The surface of human Alsin that this nanobody came to cover was built from helices. It mixed leucines and aromatic rings with serines, a glutamine and several basic side chains, offering both nonpolar patches to bury and partners for hydrogen bonds.

Target sequence: GYIASLHELATTERRFYSKLSDIKSQILRPLLSLENLGTTTTVQLLQEVASRFSKLCYLIGQHGASLSSFLHGVKEARSLVILKHSSLFLDSYTEYCTSITNFLVMGGFQLLAKPAIDFLNKNQELLQDLSEVNDENTQLMEILNTLFFLPIRRLHNYAKVLLKLATCFEVASPEYQKLQDSSSCYECLALHLGRK

Starting nanobody: EVQLVESGGGVVQPGRSLRLSCAASGFTFKLWAMHWVRQAPGKGLEWIGNIYFSGSTYYNPSLKSLVTISRDDSTNTLYLQMNSLRAEDTAIYYCARWSMNSWTGERHAFDSWGKGTLVTVSS

Structure prediction before any mutation:
Amino acid sequence: GYIASLHELATTERRFYSKLSDIKSQILRPLLSLENLGTTTTVQLLQEVASRFSKLCYLIGQHGASLSSFLHGVKEARSLVILKHSSLFLDSYTEYCTSITNFLVMGGFQLLAKPAIDFLNKNQELLQDLSEVNDENTQLMEILNTLFFLPIRRLHNYAKVLLKLATCFEVASPEYQKLQDSSSCYECLALHLGRK
Amino acid sequence: EVQLVESGGGVVQPGRSLRLSCAASGFTFKLWAMHWVRQAPGKGLEWIGNIYFSGSTYYNPSLKSLVTISRDDSTNTLYLQMNSLRAEDTAIYYCARWSMNSWTGERHAFDSWGKGTLVTVSS
């Protein structure tokens, strides 16, 4: 029901935040601290990815923390952050996905210098764990793509949870319409960003 | 450059209320988690509470009945309302912003602080 769906949103948001935090601290930050990472263009594109990733992670962290307060108070559905501040979330996801897409179109991780490739190969088991790729034969570049596109999977999850929440209200209610509209926005964005 | 400037401190009598302000500039205030922290003379730092970008608040349990934190994103201003002031509330009050570089489990990783405003509660 309603409370169970809110709990699911809170729990999965905190888990997603933890995963993004681990990616940032254990992969992105060490990678970008390497002296010889690649060409100036490649480094600039990856720095933009890291910047947008950090902003997204920060918003997700705040969202996860604030849902505990919301659950204790049991507020109207319209006060949910992903409804009230949906443009903020949509913009942050779009900016991040655009940055990773730009990086990958320009050659991506394959154009990194040897020290960076060596770092990534050394950490392949960690990358596989973080990306939740089950097939041990999966190539490094596929693992990296899966890992850095996890936010698209999260957008689909938001859309699904919002639909579950909508079923708790009458179809004629303003709450139902707001939840349905928001779910459609997240799903549309996820499909658009996924075709890139 | 990031600037946080507290104001509204002064000498007040016990039992009175006081509202502190923190004017923020040099960053996109509405995205940031903001905090209030205080330091009584000769004591360590005491966390008062925070407010997330959403407006959701969380308070130090020992203070939560006495304080209210709010934000006005249109004026880039953070507020601390304090009620029923006591002598032990005498302190320098600081506003601080929560770092975007904070990692899992690090709730009070502040990267910018104001200079503080002194509140003295005296009869």
């Amino acid at each position: 029901g309603y409370i169970a769906s809110l709990h699911e949103l809170a729990t999965t948001e905190r888990r997603f935040y933890s995963k993004l935090s681990d990616i940032k601290s254990q992969i992105l930050r060490p990678l970008l601290s390497l002296e010889n990472l690649g060409t100036t263009t490649t480094v600039q594109l990856l720095q933009e990815v890291a910047s947008r990733f950090s902003k997204l992670c920060y918003l997700i962290g705040q969202h996860g923390a604030s849902l505990s307060s919301f659950l204790h108070g049991v507020k109207e559905a319209r006060s949910l952050v992903i409804l009230k501040h949906s443009s903020l979330f949509l913009d942050s996801y779009t900016e991040y996905c655009t940055s990773i897409t730009n990086f990958l179109v320009m050659g991506g991780f394959q154009l990194l210098a040897k020290p960076a490739i060596d770092f990534l190969n050394k950490n392949q088991e960690l990358l596989q764990d973080l990306s939740e790729v089950n097939d041990e034969n999966t190539q490094l570049m596929e693992i990296l793509n899966t890992l850095f596109f996890l936010p698209i999977r999260r957008l689909h999850n938001y859309a699904k949870v919002l639909l579950k929440l909508a079923t708790c209200f009458e179809v004629a209610s303003p709450e139902y319409q707001k939840l349905q509209d928001s779910s459609s926005c997240y799903e549309c964005l996820a499909l658009h960003l996924g075709r890139k | 450059e990031v600037q946080l400037v507290e104001s509204g401190g002064g000498v007040v009598q016990p039992g009175r209320s006081l509202r502190l302000s923190c004017a923020a500039s040099g960053f996109t205030f509405k995205l940031w988690a903001m905090h209030w922290v205080r330091q009584a003379p000769g004591k360590g730092l005491e966390w008062i509470g925070n407010i997330y970008f959403s407006g959701s608040t969380y308070y130090n349990p020992s203070l939560k009945s006495l304080v209210t934190i709010s934000r006005d994103d249109s004026t880039n201003t953070l507020y601390l309302q304090m009620n029923s002031l006591r002598a032990e509330d005498t302190a320098i009050y600081y506003c601080a912003r929560w770092s975007m570089n904070s990692w899992t489990g690090e709730r009070h990783a502040f990267d910018s602080w104001g200079k503080g405003t002194l509140v003295t509660v005296s009869s």

Every structure and outcome described here was computed, so each verdict reflects the predicted quality of an interface and none rests on an experiment. Residues are numbered sequentially along each chain, without an antibody numbering scheme. Each step made one mutation in the incumbent, the best design up to that point. The first incumbent was the starting nanobody, which could not be placed on Alsin with confidence.

## Step 1: T104H

Replacing threonine with histidine at position 104, in the binder's CDR3 loop, left the prediction about level. The new ring lay against target S18 and S21, but the starting design offered no reliable pose for comparison. A residue can evidently touch the target without improving the design. T104 was kept.

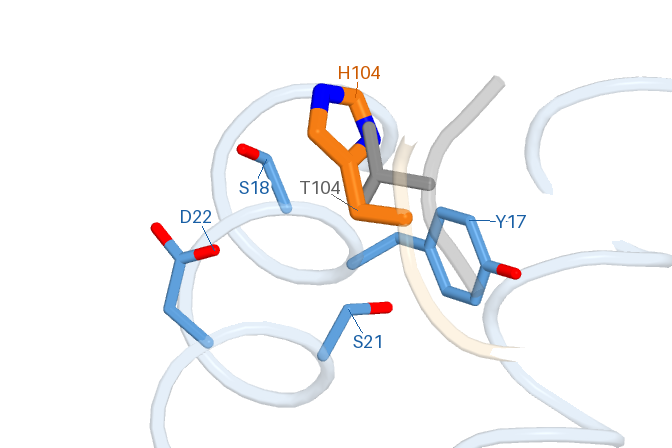
T104H is shown with the old side chain in gray, the new one in orange, and target Y17, S18, S21 and D22 in blue. Here and below, any dashes link polar atoms that lie close in one sampled model; the text goes by what most predictions agree on, which may be fewer bonds.

## Step 2: N101D

The CDR3 mutation N101D came out ahead in the prediction. Where the asparagine version had no dependable placement, D101 made a hydrogen bond from its backbone to target R29.

Aspartate is nearly the same shape as asparagine but carries a negative charge, which may have suited a neighborhood containing target K24 and R29. That is an inference, since the modelled bond used the main chain. N101D was carried forward.

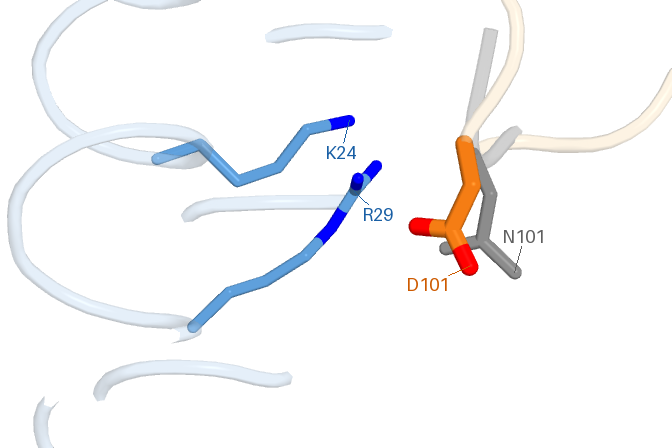
N101D is shown with target K24 and R29.

## Step 3: M100F

M100F, one position earlier in CDR3, was predicted to destabilize the complex severely. The methionine had rested against target K55 and Y58 while its backbone hydrogen-bonded to target K24. With phenylalanine, the binder no longer had a convincing pose. Methionine can bend to follow a lysine's carbon chain and a tyrosine's ring, and the rigid phenyl group perhaps could not reproduce that fit. M100 stayed.

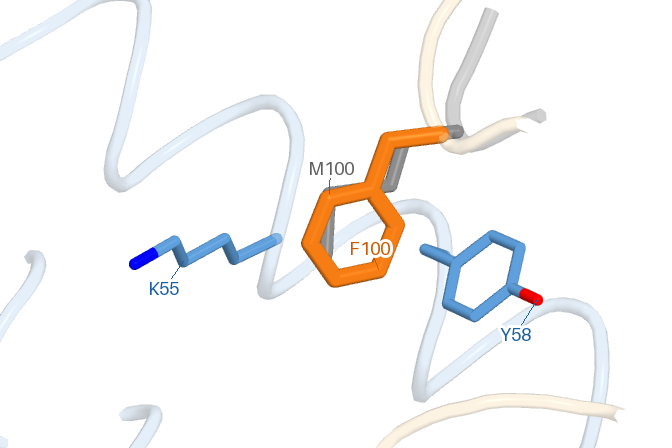
M100F is shown with target K55 and Y58.

## Step 4: W98F

With W98F, near the start of CDR3, the design fell far behind in the prediction. W98 had formed a backbone hydrogen bond to target Y58, whereas the mutant could not be positioned reliably. Phenylalanine has the same backbone atoms, so that contact alone did not explain the loss. The larger indole ring may have helped hold the loop in shape, and it was retained.

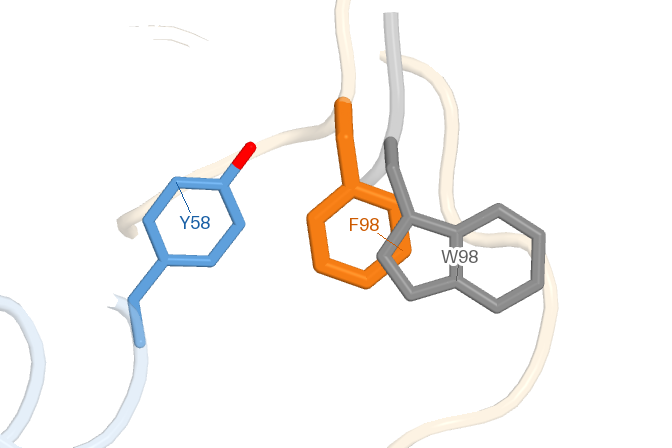
W98F is shown with target Y58.

## Step 5: W98Y

Tyrosine at the same CDR3 position, W98Y, was predicted to be strongly destabilizing. Again a pose with a backbone bond to target Y58 gave way to an uncertain one. Adding a hydroxyl to the smaller ring did not make it an adequate substitute, which suggested that tryptophan's particular size or shape mattered beyond its being aromatic. The incumbent was unchanged.

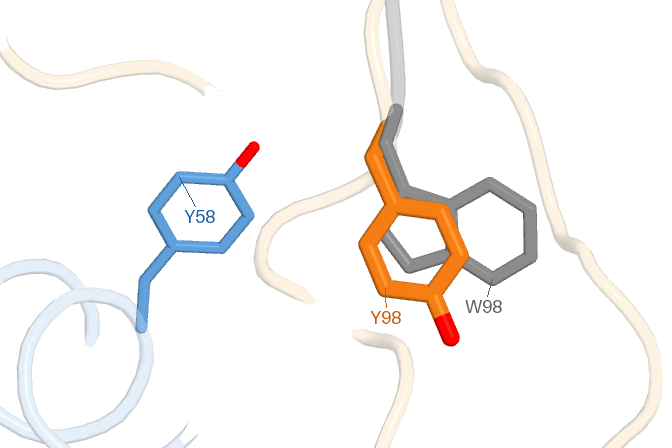
W98Y is shown with target Y58.

## Step 6: S102W

S102W put the largest side chain in place of a small CDR3 serine and came out behind in the prediction. The serine had made no consistent contact with Alsin, and the tryptophan variant lacked a trustworthy pose. With no serine contact to lose, the cost may have come from difficulty accommodating the broad double ring. The mutation was dropped.

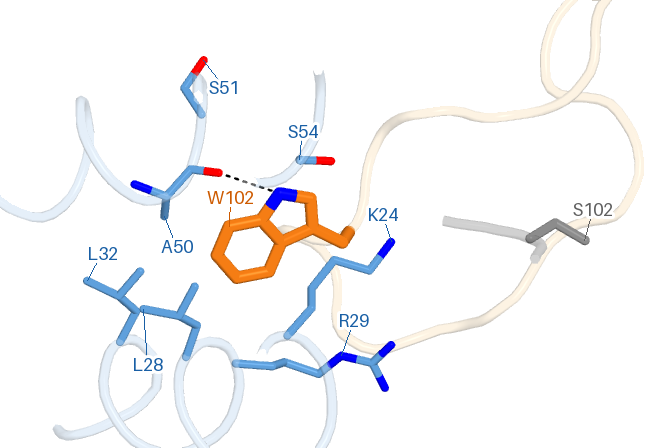
S102W is shown with target K24, L28, R29, L32, A50, S51 and S54, with the old binder overlaid on the new pose.

## Step 7: S102F

S102F put phenylalanine in place of that serine and came out far ahead in the prediction. A position that had made no lasting contact now nestled among target K24, L28, R29, L32, A50 and S54, and its backbone hydrogen-bonded to R29. The leucines, the alanine and the carbon stems of the basic residues offered a largely nonpolar site. Taken with the tryptophan result, this suggested a pocket suited to a single ring.

Nearby contacts shifted too. Binder W98 gained packing against target Y58, while binder W32 lost it. The backbones of binder M100 and D101 gave up their bonds to target K24 and R29, respectively, and both bonded to target S54. S102F joined N101D in the incumbent.

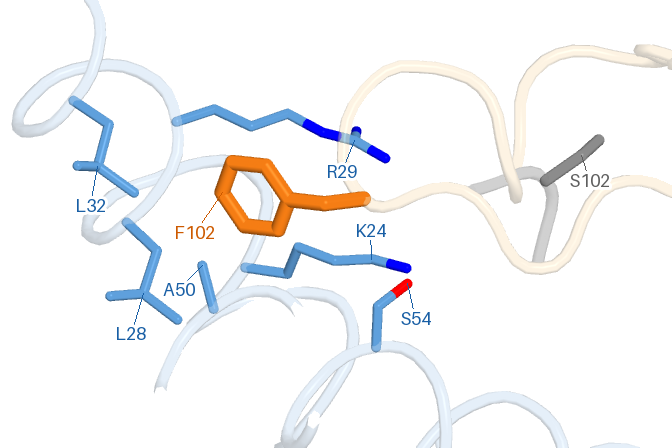
S102F is shown with target K24, L28, R29, L32, A50 and S54, with the old binder overlaid on the new pose.

## Step 8: S99F

A large destabilization was predicted for S99F, another serine-to-phenylalanine mutation in CDR3. S99 had only grazed target Y58, and after the change the binder's placement became doubtful. Little contact with the target need not mean spare room: between binder W98 and M100, a bulky ring may have disturbed the loop itself. The serine remained.

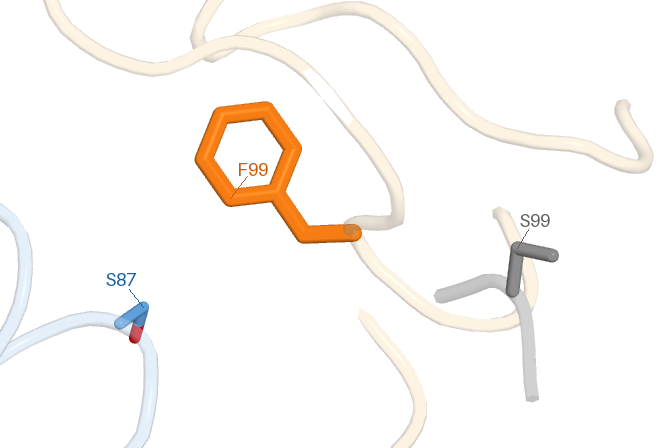
S99F is shown with target S87, with the old binder overlaid on the new pose.

## Step 9: K30Q

In CDR1, K30Q made no appreciable difference to the prediction. The lysine had just brushed target L88, and the neutral glutamine settled against it more fully. Binder W32 also regained its packing on target Y58, and binder F102 added a backbone bond to target S54. However, binder L31 and F53 both lost their packing against L88. The gains and losses apparently cancelled, and the incumbent stood.

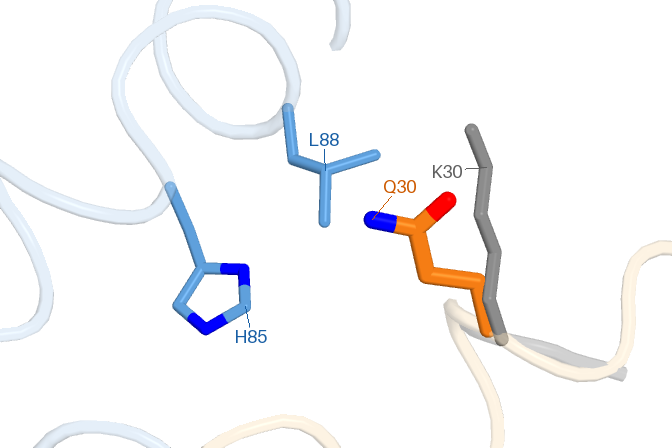
K30Q is shown with target H85 and L88.

## Step 10: M100I

The CDR3 mutation M100I landed far behind the incumbent in the prediction. Methionine had lain along target K55 and Y58, its backbone now bonded to target S54, but the isoleucine variant had no credible pose. The two residues are similar in size and both hydrophobic. Isoleucine, however, branches next to the backbone and reaches less far, and either feature could have spoiled the fit. Methionine was kept.

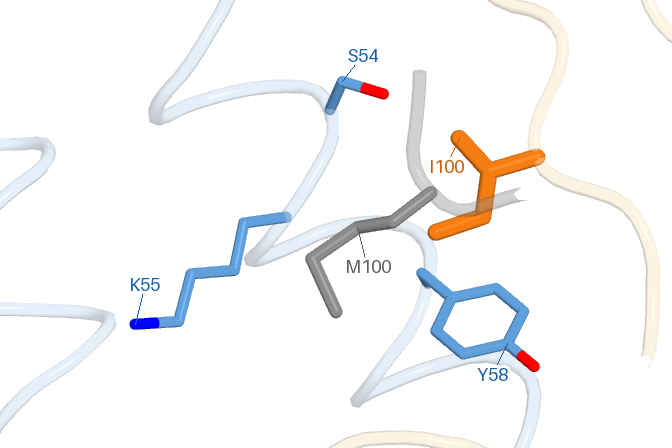
M100I is shown with target S54, K55 and Y58.

## Step 11: M100W

Tryptophan at that position, M100W, was predicted to destabilize the complex. It preserved both the packing on target K55 and Y58 and the backbone bond to target S54, although neighboring binder D101 lost its own bond to that serine.

Such similar contacts did little to explain the decline. Since tryptophan could be placed here, a simple size limit was unlikely. All three replacements were consistent with a preference for a flexible, unbranched chain, and M100 again stayed.

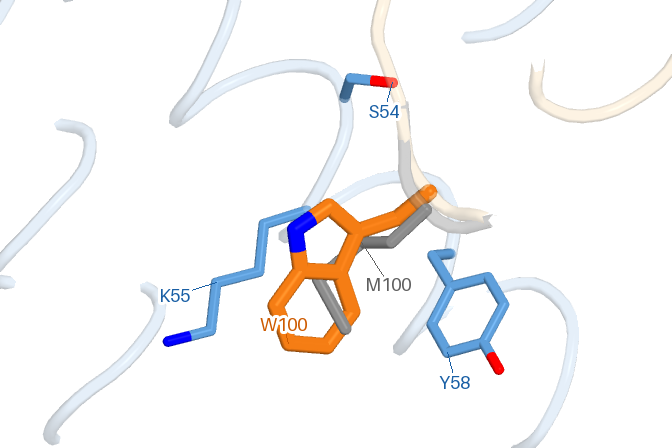
M100W is shown with target S54, K55 and Y58.

## Step 12: K30R

K30R, which preserved the positive charge at this CDR1 position, edged slightly ahead in the prediction. Arginine, like lysine, made only glancing contact with target L88, and binder D101 lost its backbone bond to target S54. The contacts did not account for the small gain. They did suggest that the D101 bond was dispensable, a reason not to blame the previous step's result on its loss. K30R was carried forward.

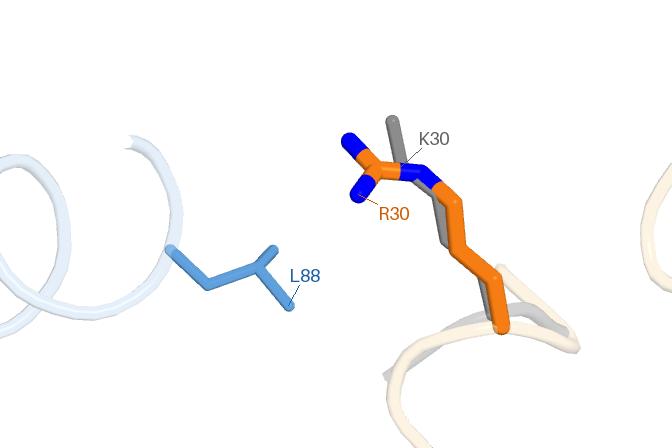
K30R is shown with target L88.

## Step 13: Y52N

In CDR2, Y52N was predicted to destabilize the complex greatly. The tyrosine had covered target Q62 and A65, and with asparagine no reliable arrangement emerged. A flat ring can lie across a glutamine side chain and an alanine methyl group, whereas a short polar amide probably lacked the reach and surface to do so. Y52 was retained.

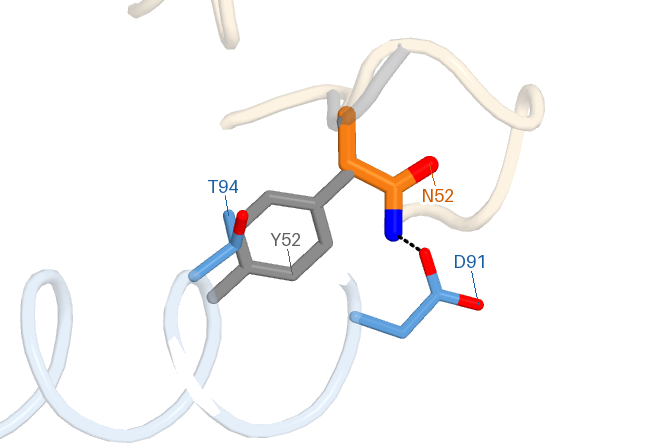
Y52N is shown with target D91 and T94, with the old binder overlaid on the new pose.

## Step 14: F102E

The prediction put F102E, in CDR3, far behind. Phenylalanine had filled the site formed by target K24, L28, R29, L32, A50 and S54, with a backbone bond to R29. The glutamate variant could not be confidently located on Alsin.

Although lysine and arginine might seem natural partners for an acid, this site appeared to reward nonpolar packing. Glutamate removed the ring, and burying its charge beside leucines would be expected to be costly. F102 stayed.

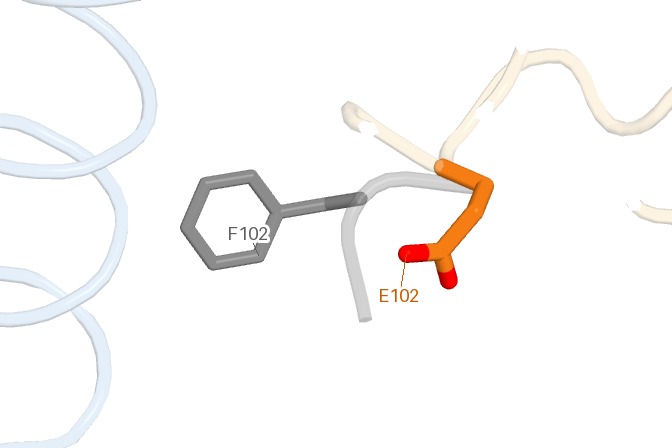
F102E is shown with the old binder overlaid on the new pose and no target residue near enough to draw.

## Step 15: W103M

W103M, at the next CDR3 position, came out far behind in the prediction. Tryptophan had pressed against target R29 and L32, whereas methionine only skimmed target L32 and S33. The effects spread along the loop: binder M100 lost its backbone bond to target S54, and binder F102 lost both its bond to target R29 and its packing on target S54.

New contacts did not compensate. Binder R30 leaned on target L88, binder S56 hydrogen-bonded to target S66, and binder E106 met target S25. The broad indole plausibly helped seat its neighbors as well as covering its own patch, and W103 was kept.

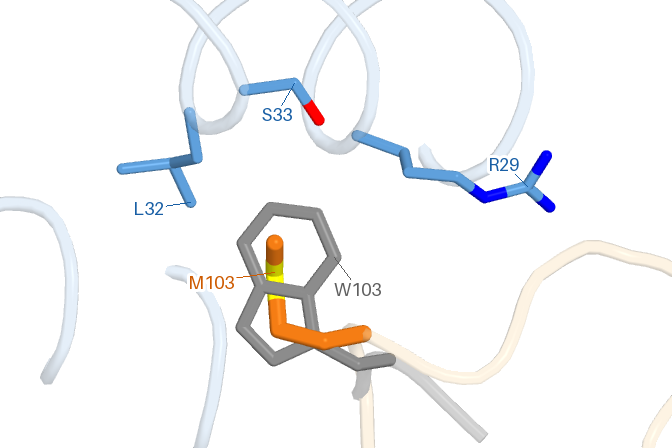
W103M is shown with target R29, L32 and S33.

## The final design

The best design overall carried K30R, N101D and S102F. It came out far ahead of the starting nanobody in the prediction, with the largest single advance at S102F, although confidence in its modelled interface was only moderate.

Final nanobody: EVQLVESGGGVVQPGRSLRLSCAASGFTFRLWAMHWVRQAPGKGLEWIGNIYFSGSTYYNPSLKSLVTISRDDSTNTLYLQMNSLRAEDTAIYYCARWSMDFWTGERHAFDSWGKGTLVTVSS

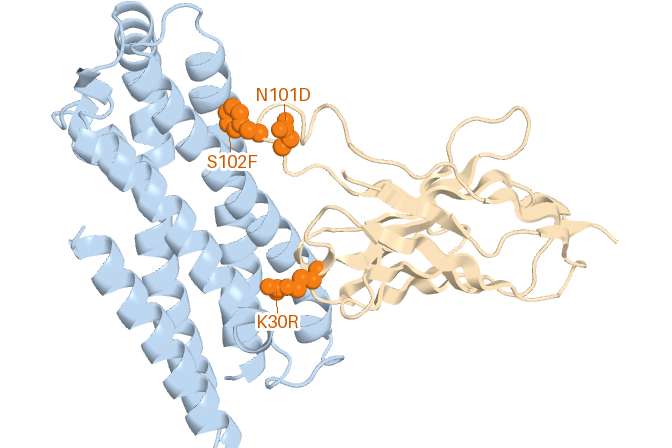
The whole final complex is shown with Alsin in pale blue, the binder in pale orange, and the side chains changed by K30R, N101D and S102F as orange spheres.

## What Alsin wanted from a binder

The predictions favored a CDR3 with closely fitted hydrophobic side chains. Phenylalanine at 102 occupied the site around target L28, L32 and A50, and tryptophan at 103 covered target R29 and L32. Flexible methionine at 100 followed target K55 and Y58, while tryptophan at 98 met that same tyrosine. Aspartate was preferred to asparagine at 101, possibly for its charge. Binder E106 formed salt bridges with target K24 and R29, and binder R107 brought a like charge close to R29, but neither position was varied.

In CDR2, the predictions favored keeping the ring of Y52 over target Q62 and A65. Other contacts were modelled but untested. Binder F53 sat among target L59, Q62, V81, H85, L88 and F89, while binder S54 hydrogen-bonded to target S66 and binder Y58 to the backbone of target A65. In CDR1, the backbones of L31 and A33 bonded to target Q62 and Y58, respectively, and W32 lay against that tyrosine. Position 30, at the rim, tolerated both substitutions, with a slight preference for arginine.

The predictions disfavored smaller rings at binder position 98, a bulky ring at 99, branched or aromatic replacements at 100, and glutamate or tryptophan at 102. They also argued against giving up the aromatic side chains at 52 and 103. Across this surface, they favored a side chain shaped for each site over a general increase in bulk or hydrophobicity.